# Mutations at the interface of a Hydralysin-2 minibinder

The starting design was a 65-residue helical minibinder, modelled with its second and third helices lying across strands and loops of the target, Hydralysin-2 from Bacillus.

Target sequence: MIIQEKLSFSDLDSLDSTTDSIMDAFKDLYGILPDEIAVNNETFPIHNKPAITDRYGHACYKMLGPFIFRNIEEPSKNEVSLGGQFVFNPNNEEEEIVVSIKEQWANIQSWTSESTTGLTLTSDFIMSGEFQSGNKFNISTFVGESNSKSIITSPSIERSIKVPPNSKMKITTIGTLITETLHFQSIISVHGMFGACFPRMVRGHYVGFKSAGHILNKTFGSIKGSINNTVIQDIQIKTGEVEPYFIKPKVEK

Starting binder sequence: SEEILRQAREAALKVADEFAEENGVEVSDAVKQHLIFHYNLQYEELSPARFKREGIQILTFLVFS

Backbone model:
């Protein structure tokens, strides 16, 4: 999918250029200083008039390149306790007791992106792929955004546990906490035409068109950012130590 | 036009290879394809010196940032 927008004169600073440098570029190329320059539907020095680039259908775009993703840090993986309870068997025979545990957890993805040159796009773009863990991401964002999303999960885990006679057993729900970061980069490449109007004919014409490569001092910008993922996986019930448990006399209250 | 696109691709790969040698780094295929993306868009518009300068700037960003 190609993400692109029309270039504006407001983008010029991020391309090491100015309206004056464009005027000078046309002068160098044609031998005459123009009395007007244009890009897309914008004109200079007089604004809000029909642009020759628009009239002649000569557009200029800033186009987002493909993303490069990198794993710089190794994911951290830690066992975490999600909760615990006791299972009681006061009987003189081994019993199989069904334990049902339900825990809530928030899995979080967060991301940032920035222009390292100042050249930006206002359109949303989608990044999708996998972290090193195999966990997936699919993010819609824009240059300069910092945001996050969370998914609350409530896994319900059941396990039949054999509890010895006259015993209590601690059980715990455990998971693997994964924290991982993916770094990304791309460029924004400028492609298309600028126009100029001249006070006298040059090569039989009062107008001229030249590419961004001839006119601009720089034809690209850079963006980068990161995507962070914090998830709990591999949830399981572990059995712990078995301790004696006897029915005590009921206390009246 | 296909010949010129082939020349632009060859120029991008040459700049990437020289960059890798001079800096003692590996340049991945993904980074090379990214440079080719830029060079194809600037088809016939940049001088050889301009291509090299912008290519080095892009490679520096993609490899060292």
């Amino acid at each position: 999918m190609i993400i692109q927008e029309k270039l504006s004169f407001s983008d010029l600073d991020s391309l090491d250029s100015t309206t004056d440098s464009i005027m000078d570029a046309f002068k160098d190329l044609y031998g005459i200083l123009p009395d007007e320059i244009a890009v897309n539907n914008e004109t200079f020095p007089i604004h809000n008039k029909p642009a020759i680039t628009d009239r002649y259908g000569h557009a200029c775009y800033k186009m987002l390149g493909p993303f490069i993703f990198r794993n710089i840090e190794e994911p951290s993986k830690n066992e975490v306790s999600l909760g615990g309870q006791f299972v009681f068997n006061p009987n003189n025979e081994e019993e199989e007791i069904v334990v049902s545990i339900k825990e809530q957890w928030a899995n979080i993805q967060s991301w940032t992106s920035e222009s390292t040159t100042g050249l930006t796009l206002t359109s949303d773009f989608i990044m999708s792929g996998e972290f090193q863990s195999g966990n997936k991401f699919n993010i819609s964002t824009f240059v300069g955004e910092s945001n996050s999303k969370s998914i609350i999960t409530s896994p319900s885990i059941e396990r039949s546990i054999k509890v010895p006679p006259n015993s209590k057993m601690k059980i715990t729900t455990i998971g693997t906490l994964i924290t991982e970061t993916l770094h990304f980069q791309s460029i924004i490449s400028v492609h298309g035409m600028f126009g100029a109007c001249f006070p006298r004919m040059v090569r039989g014409h009062y107008v001229g068109f030249k590419s961004a490569g001839h006119i601009l001092n720089k034809t690209f910008g850079s963006i980068k950012g990161s995507i962070n993922n914090t998830v709990i996986q591999d949830i399981q019930i572990k059995t712990g130590e078995v301790e004696p448990y006897f029915i005590k006399p009921k206390v009246e209250k | 036009s296909e010949e010129i696109l082939r020349q632009a691709r060859e120029a991008a790969l040459k700049v990437a290879d020289e960059f890798a040698e001079e800096n003692g780094v590996e340049v991945s295929d993904a980074v090379k394809q990214h440079l080719i993306f830029h060079y194809n868009l600037q088809y016939e518009e940049l001088s050889p010196a301009r291509f090299k300068r912008e290519g080095i700037q892009i490679l520096t960003f993609l490899v060292f940032s």

On binder helix 2, His34 and Phe37 covered a patch that included target Met63, Pro66, Ile68 and Ile187, while binder His38, Gln42 and Glu45 supplied hydrogen bonds. On helix 3, Arg50 and Glu54 met the target between Gly213 and Phe220, and binder Ile58, Phe61 and Leu62 lay along target Phe220, Ile187 and Gln185. All structures were predicted, and each mutation's effect was judged by computation rather than measured.

## Phenylalanine 37 to tryptophan and glutamate 45 to aspartate

Changing binder phenylalanine 37 to tryptophan and glutamate 45 to aspartate was predicted to improve binding. Trp37 lay against the same target residues as the phenylalanine had: Met63 through Pro66, Ile187 and Ser189. Binder Asp45 kept the hydrogen bond to target Ser211. The larger ring may have covered its patch more fully, but neither mutation could be credited alone. Both were carried forward in the working design, the best sequence so far and the reference for each new variant.

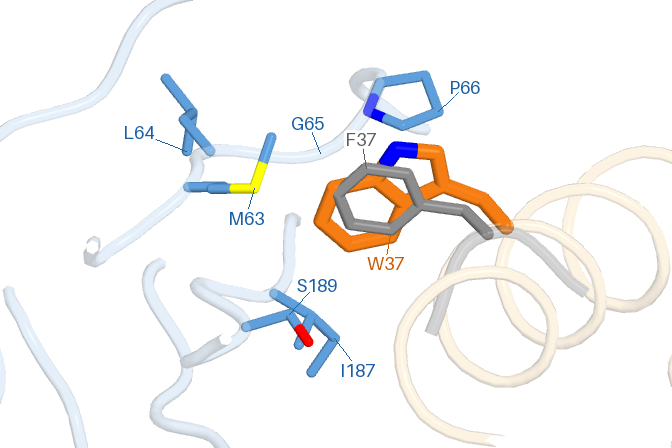
Phenylalanine 37 to tryptophan, with the old side chain gray, the new one orange, and target residues including Met63, Pro66 and Ile187 blue. Throughout, dashed lines are the polar contacts of just the one model drawn; some don't hold up in repeat predictions, and the text doesn't count them.

## Isoleucine 58 to glycine

Mutating isoleucine 58 to glycine in binder helix 3 was expected to hurt badly. The isoleucine had rested on target Ile187 and Phe220, which glycine hardly reached. The change probably left hydrophobic surface uncovered, and glycine's flexibility may also have weakened the helix.

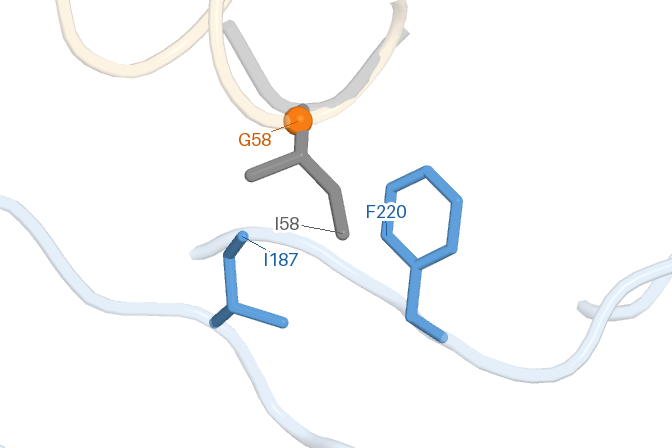
Isoleucine 58 to glycine, beside target Ile187 and Phe220.

## Phenylalanine 61 to aspartate

A turn further along the binder, phenylalanine 61 to aspartate was predicted to impair binding. The ring had contacted target Thr116, Gln185, Ile187 and Ser222. Aspartate kept the backbone hydrogen bond to Gln185 and added a bond to Ser222, but packed only against that serine. A small, charged group seemed a poor exchange for a broad nonpolar face.

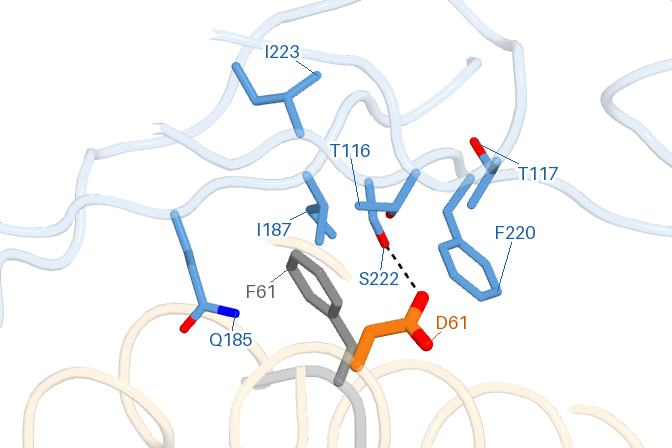
Phenylalanine 61 to aspartate, with target Thr116, Gln185, Ile187 and Ser222.

## Phenylalanine 61 to tyrosine

The mutation of binder phenylalanine 61 to tyrosine was also expected to hurt. The ring picked up target Thr117 and Phe220 but gave up its packing on Gln185 and Ile187. Accommodating the hydroxyl may have drawn it away from a better position, so being aromatic did not appear sufficient.

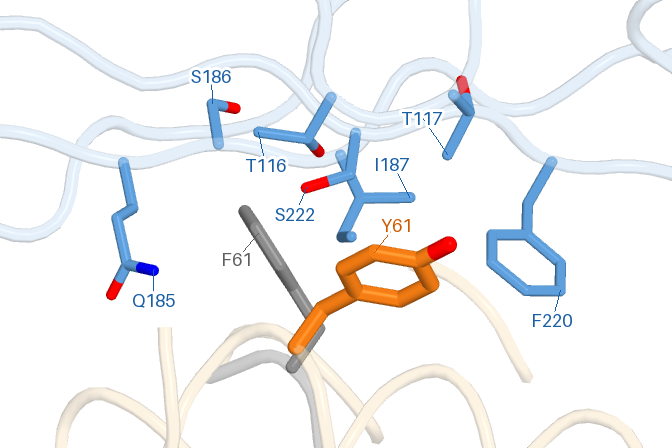
Phenylalanine 61 to tyrosine, among target Thr117, Gln185, Ile187 and Phe220.

## Serine 65 to asparagine

At the binder's C terminus, serine 65 to asparagine left predicted binding about the same. Asparagine preserved the backbone hydrogen bond to target Gln185 and added a bond to target Lys224. A polar contact at a mobile chain end may gain little over contact with water. The working design kept serine.

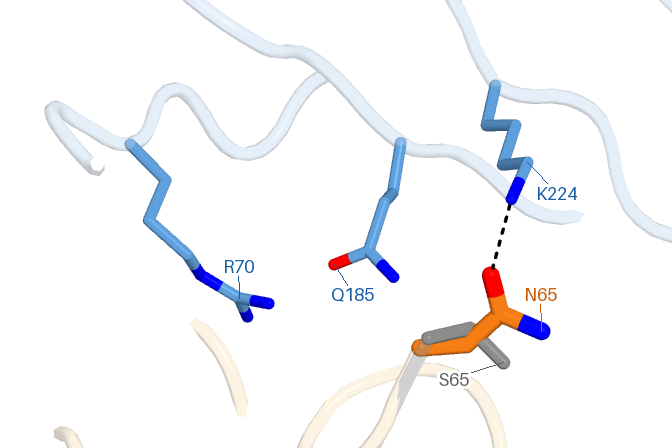
Serine 65 to asparagine, near target Arg70, Gln185 and Lys224.

## Tryptophan 37 to threonine

Changing binder tryptophan 37 to threonine was predicted to impair binding. Where the indole had spanned the patch from target Met63 to Ile187, threonine only grazed Met63. Binder His34, Leu41 and Gln42 also lost hydrogen bonds to target Ile187, His191 and Ser189, respectively, suggesting that the ring helped seat helix 2.

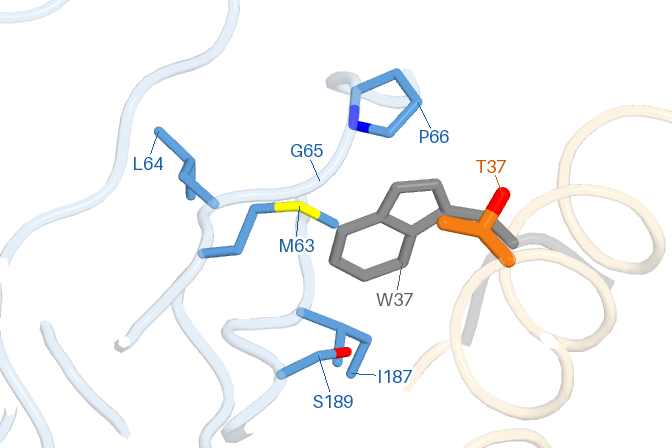
Tryptophan 37 to threonine, with target Met63, Pro66, Ile187 and Ser189.

## Tryptophan 37 to aspartate and serine 65 to asparagine

Together, binder tryptophan 37 to aspartate and serine 65 to asparagine were expected to hurt. Asp37 made no lasting contact with the tryptophan's patch, and the backbone bond from binder residue 65 switched from target Gln185 to Arg70. Since the asparagine alone had been neutral, the likelier cause was trading a large ring for a short carboxylate over largely nonpolar surface.

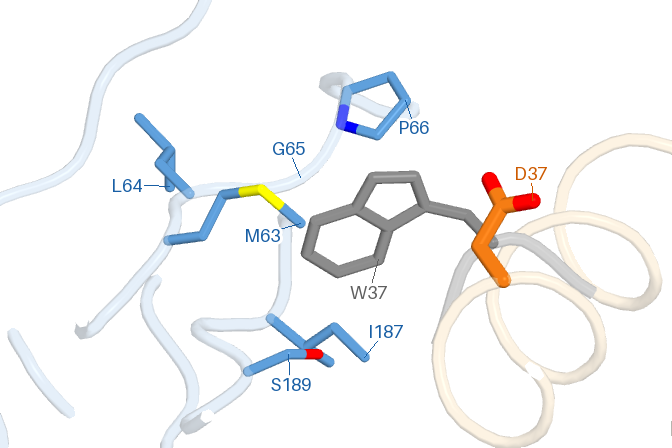
Tryptophan 37 to aspartate, with target Met63 through Pro66, Ile187 and Ser189.

## Tryptophan 37 to serine

The variant taking binder tryptophan 37 to serine was predicted to impair binding. Serine held none of the ring's contacts, and the bonds from binder Leu41 to target His191 and from binder Gln42 to target Ser189 disappeared. As serine is uncharged, lost bulk offered a more general explanation than charge.

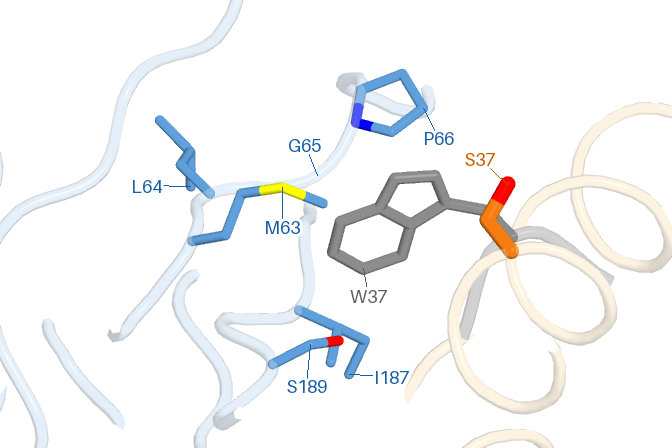
Tryptophan 37 to serine, beside target Met63, Pro66 and Ser189.

## Tryptophan 37 to phenylalanine and glutamine 57 to glutamate

Returning binder tryptophan 37 to phenylalanine while changing glutamine 57 to glutamate was expected to hurt. Phenylalanine retained the patch except for target Leu64, and binder Glu57 leaned on target Phe220 as glutamine had. Either the smaller ring or the new charge beside an aromatic residue could have been responsible.

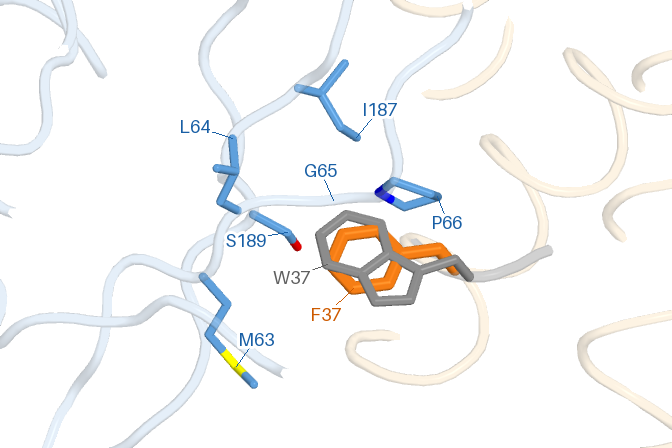
Tryptophan 37 to phenylalanine, with target Met63, Leu64, Pro66 and Ile187.

## Tryptophan 37 to alanine

Mutating binder tryptophan 37 to alanine was predicted to impair binding. The methyl group had no persistent contact with the target, and binder Leu41 and Gln42 lost the same bonds as in the serine variant. Alanine is nonpolar and favors helices, so this pointed again to the missing ring surface.

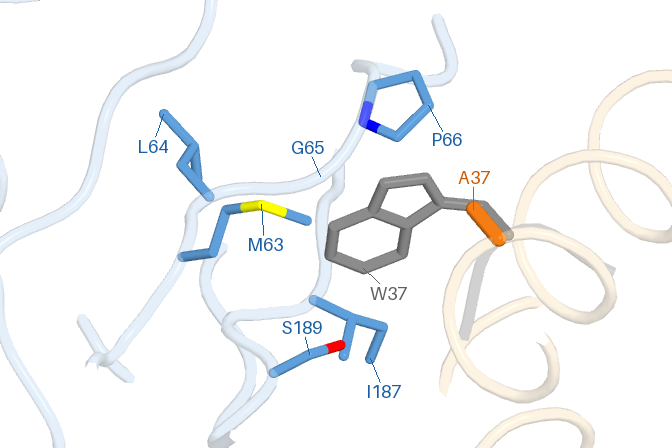
Tryptophan 37 to alanine, near target Met63, Pro66 and Ile187.

## Histidine 34 to tyrosine and glutamate 54 to asparagine

The pairing of binder histidine 34 to tyrosine with glutamate 54 to asparagine was expected to hurt. Tyrosine kept the histidine's contacts, including bonds to the target backbone at Pro66 and Ile187, and added a bond to target Ser186. Binder Asn54 still bonded to target Thr219 but no longer reached its backbone or Phe220. Shorter reach at 54 or extra bulk at 34 might have explained the result.

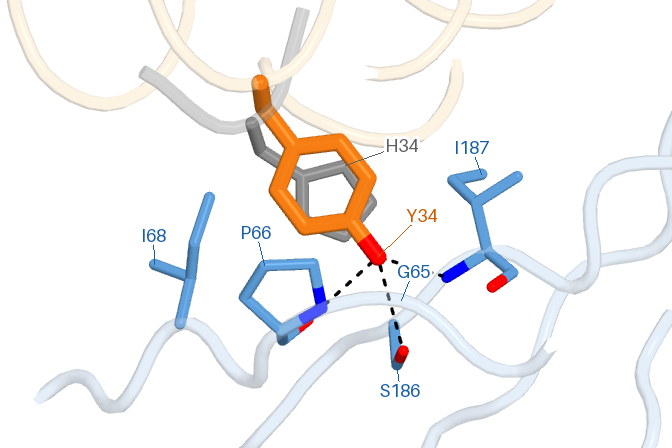
Histidine 34 to tyrosine, with target Pro66, Ile68, Ser186 and Ile187.

## Leucine 62 to glutamine

Near the end of binder helix 3, leucine 62 to glutamine was predicted to impair binding. Leucine's packing against target Ile68 and Gln185 gave way to hydrogen bonds with Gln185, while binder Ser65 lost its own bond to that residue. The new polar contacts apparently did not repay the loss of hydrophobic packing.

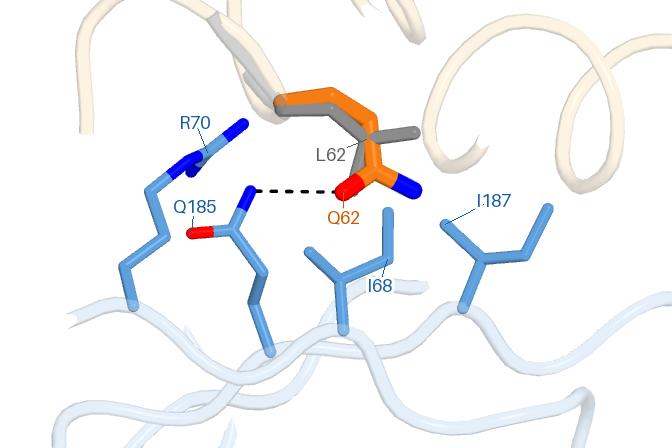
Leucine 62 to glutamine, among target Ile68, Arg70, Gln185 and Ile187.

## Tryptophan 37 to isoleucine and glutamine 42 to lysine

Changing binder tryptophan 37 to isoleucine and glutamine 42 to lysine was expected to hurt. Of the ring's partners, isoleucine reached only target Pro66. Lysine preserved the bonds to target Ser189 and the Val190 backbone and added contact with Thr219. This suggested that a branched hydrophobe could not replace the flat ring, although a cost from lysine's charge could not be excluded.

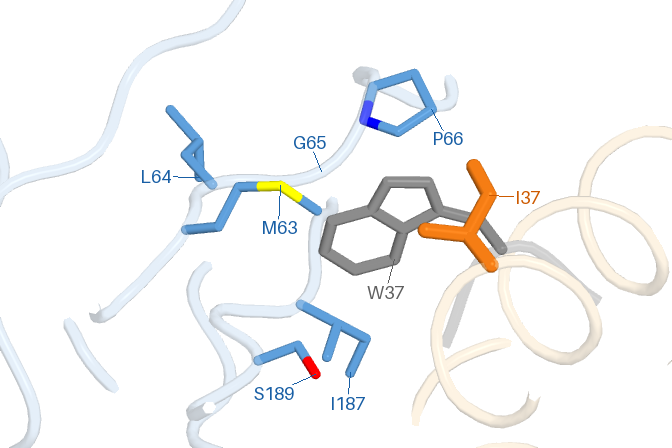
Tryptophan 37 to isoleucine, beside target Met63, Pro66 and Ile187.

## Histidine 34 to alanine

The mutation of binder histidine 34 to alanine was predicted to improve binding. Histidine had contacted target Gly65, Pro66, Ile68, Ser186 and Ile187 and bonded to the target backbone, whereas alanine merely brushed Pro66 and Ile68. Binder Leu62 gained packing on target Ile187, but that had also appeared in poorer variants, so the contacts did not explain the gain. Alanine may have steadied the helix or avoided the cost of burying a polar ring. Ala34 joined Trp37 and Asp45 in the working design.

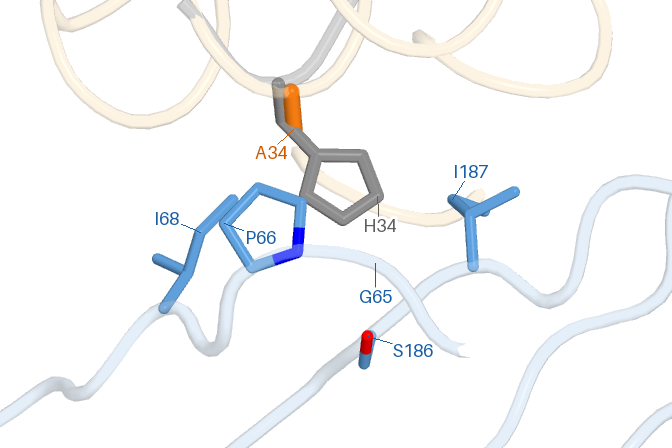
Histidine 34 to alanine, with target Gly65, Pro66, Ile68, Ser186 and Ile187.

## Glutamate 54 to aspartate

Changing binder glutamate 54 to aspartate was expected to make little difference. Aspartate stayed against target Phe220 but lost the hydrogen bonds and packing with Thr219. New contacts, from binder Arg53 to the target Asn217 backbone and from binder His38 to target Phe220, may have compensated. Glutamate was retained.

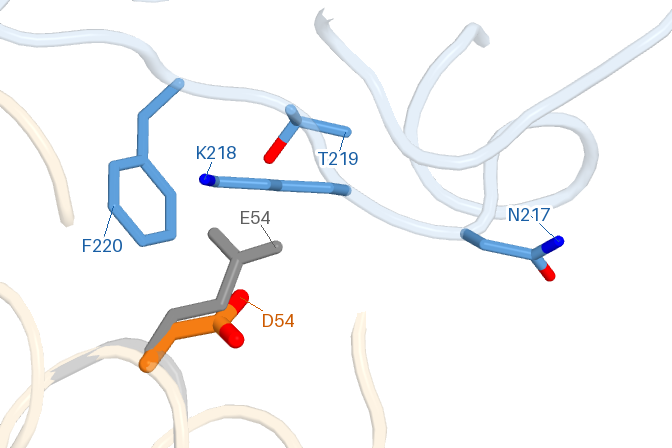
Glutamate 54 to aspartate, beside target Asn217, Thr219 and Phe220.

## Glutamine 42 to serine and glutamate 54 to alanine

Combining binder glutamine 42 to serine with glutamate 54 to alanine was predicted to impair binding. Serine lost glutamine's hold on target Ser189, Val190 and Thr219, while alanine gave up Thr219 and scarcely met target Phe220. Both side chains were probably too short to bridge the interface, though their separate costs remained unknown.

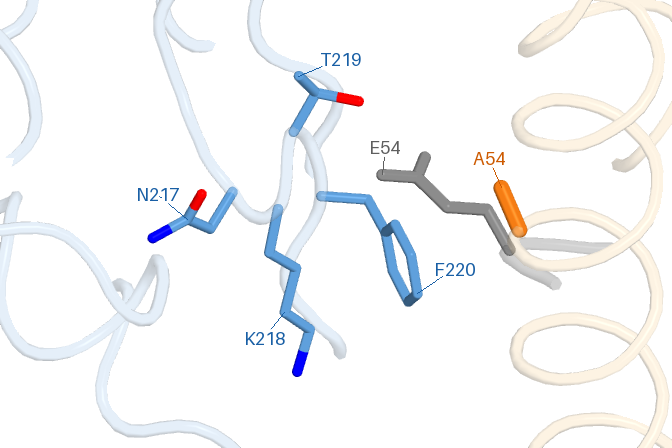
Glutamate 54 to alanine, with target Asn217 through Phe220.

## The resulting design and what the target favored

The best design carried histidine 34 to alanine, phenylalanine 37 to tryptophan and glutamate 45 to aspartate. It was predicted to bind far better than the start, with a confidently modelled interface.

Final binder sequence: SEEILRQAREAALKVADEFAEENGVEVSDAVKQALIWHYNLQYEDLSPARFKREGIQILTFLVFS

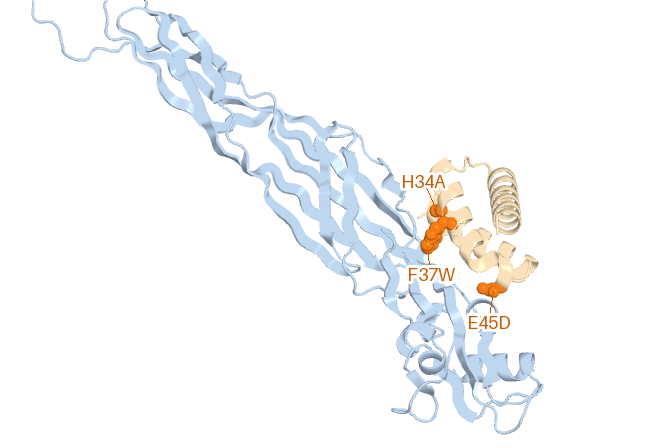
The whole final complex, with the target pale blue, the binder pale orange and the side chains that differ from the start as orange spheres.

The predictions favored a broad aromatic side chain at binder position 37, over target Met63 through Pro66 and Ile187. The best design had tryptophan there, and every variant with a small, charged or branched replacement fared worse. On helix 3 they favored hydrophobic Ile58, Phe61 and Leu62 around target Ile187, Phe220 and Ile68. Glycine at 58 was the clearest thing to avoid, along with added polarity at 61 or 62, even tyrosine's hydroxyl.

Around that core, the predictions preferred alanine to histidine at binder position 34. They were compatible with aspartate at 45 and either acidic residue at 54, but disfavored cutting back the polar side chains at 42 and 54 together. Overall, they favored keeping the target's nonpolar surface covered over trading that packing for extra hydrogen bonds.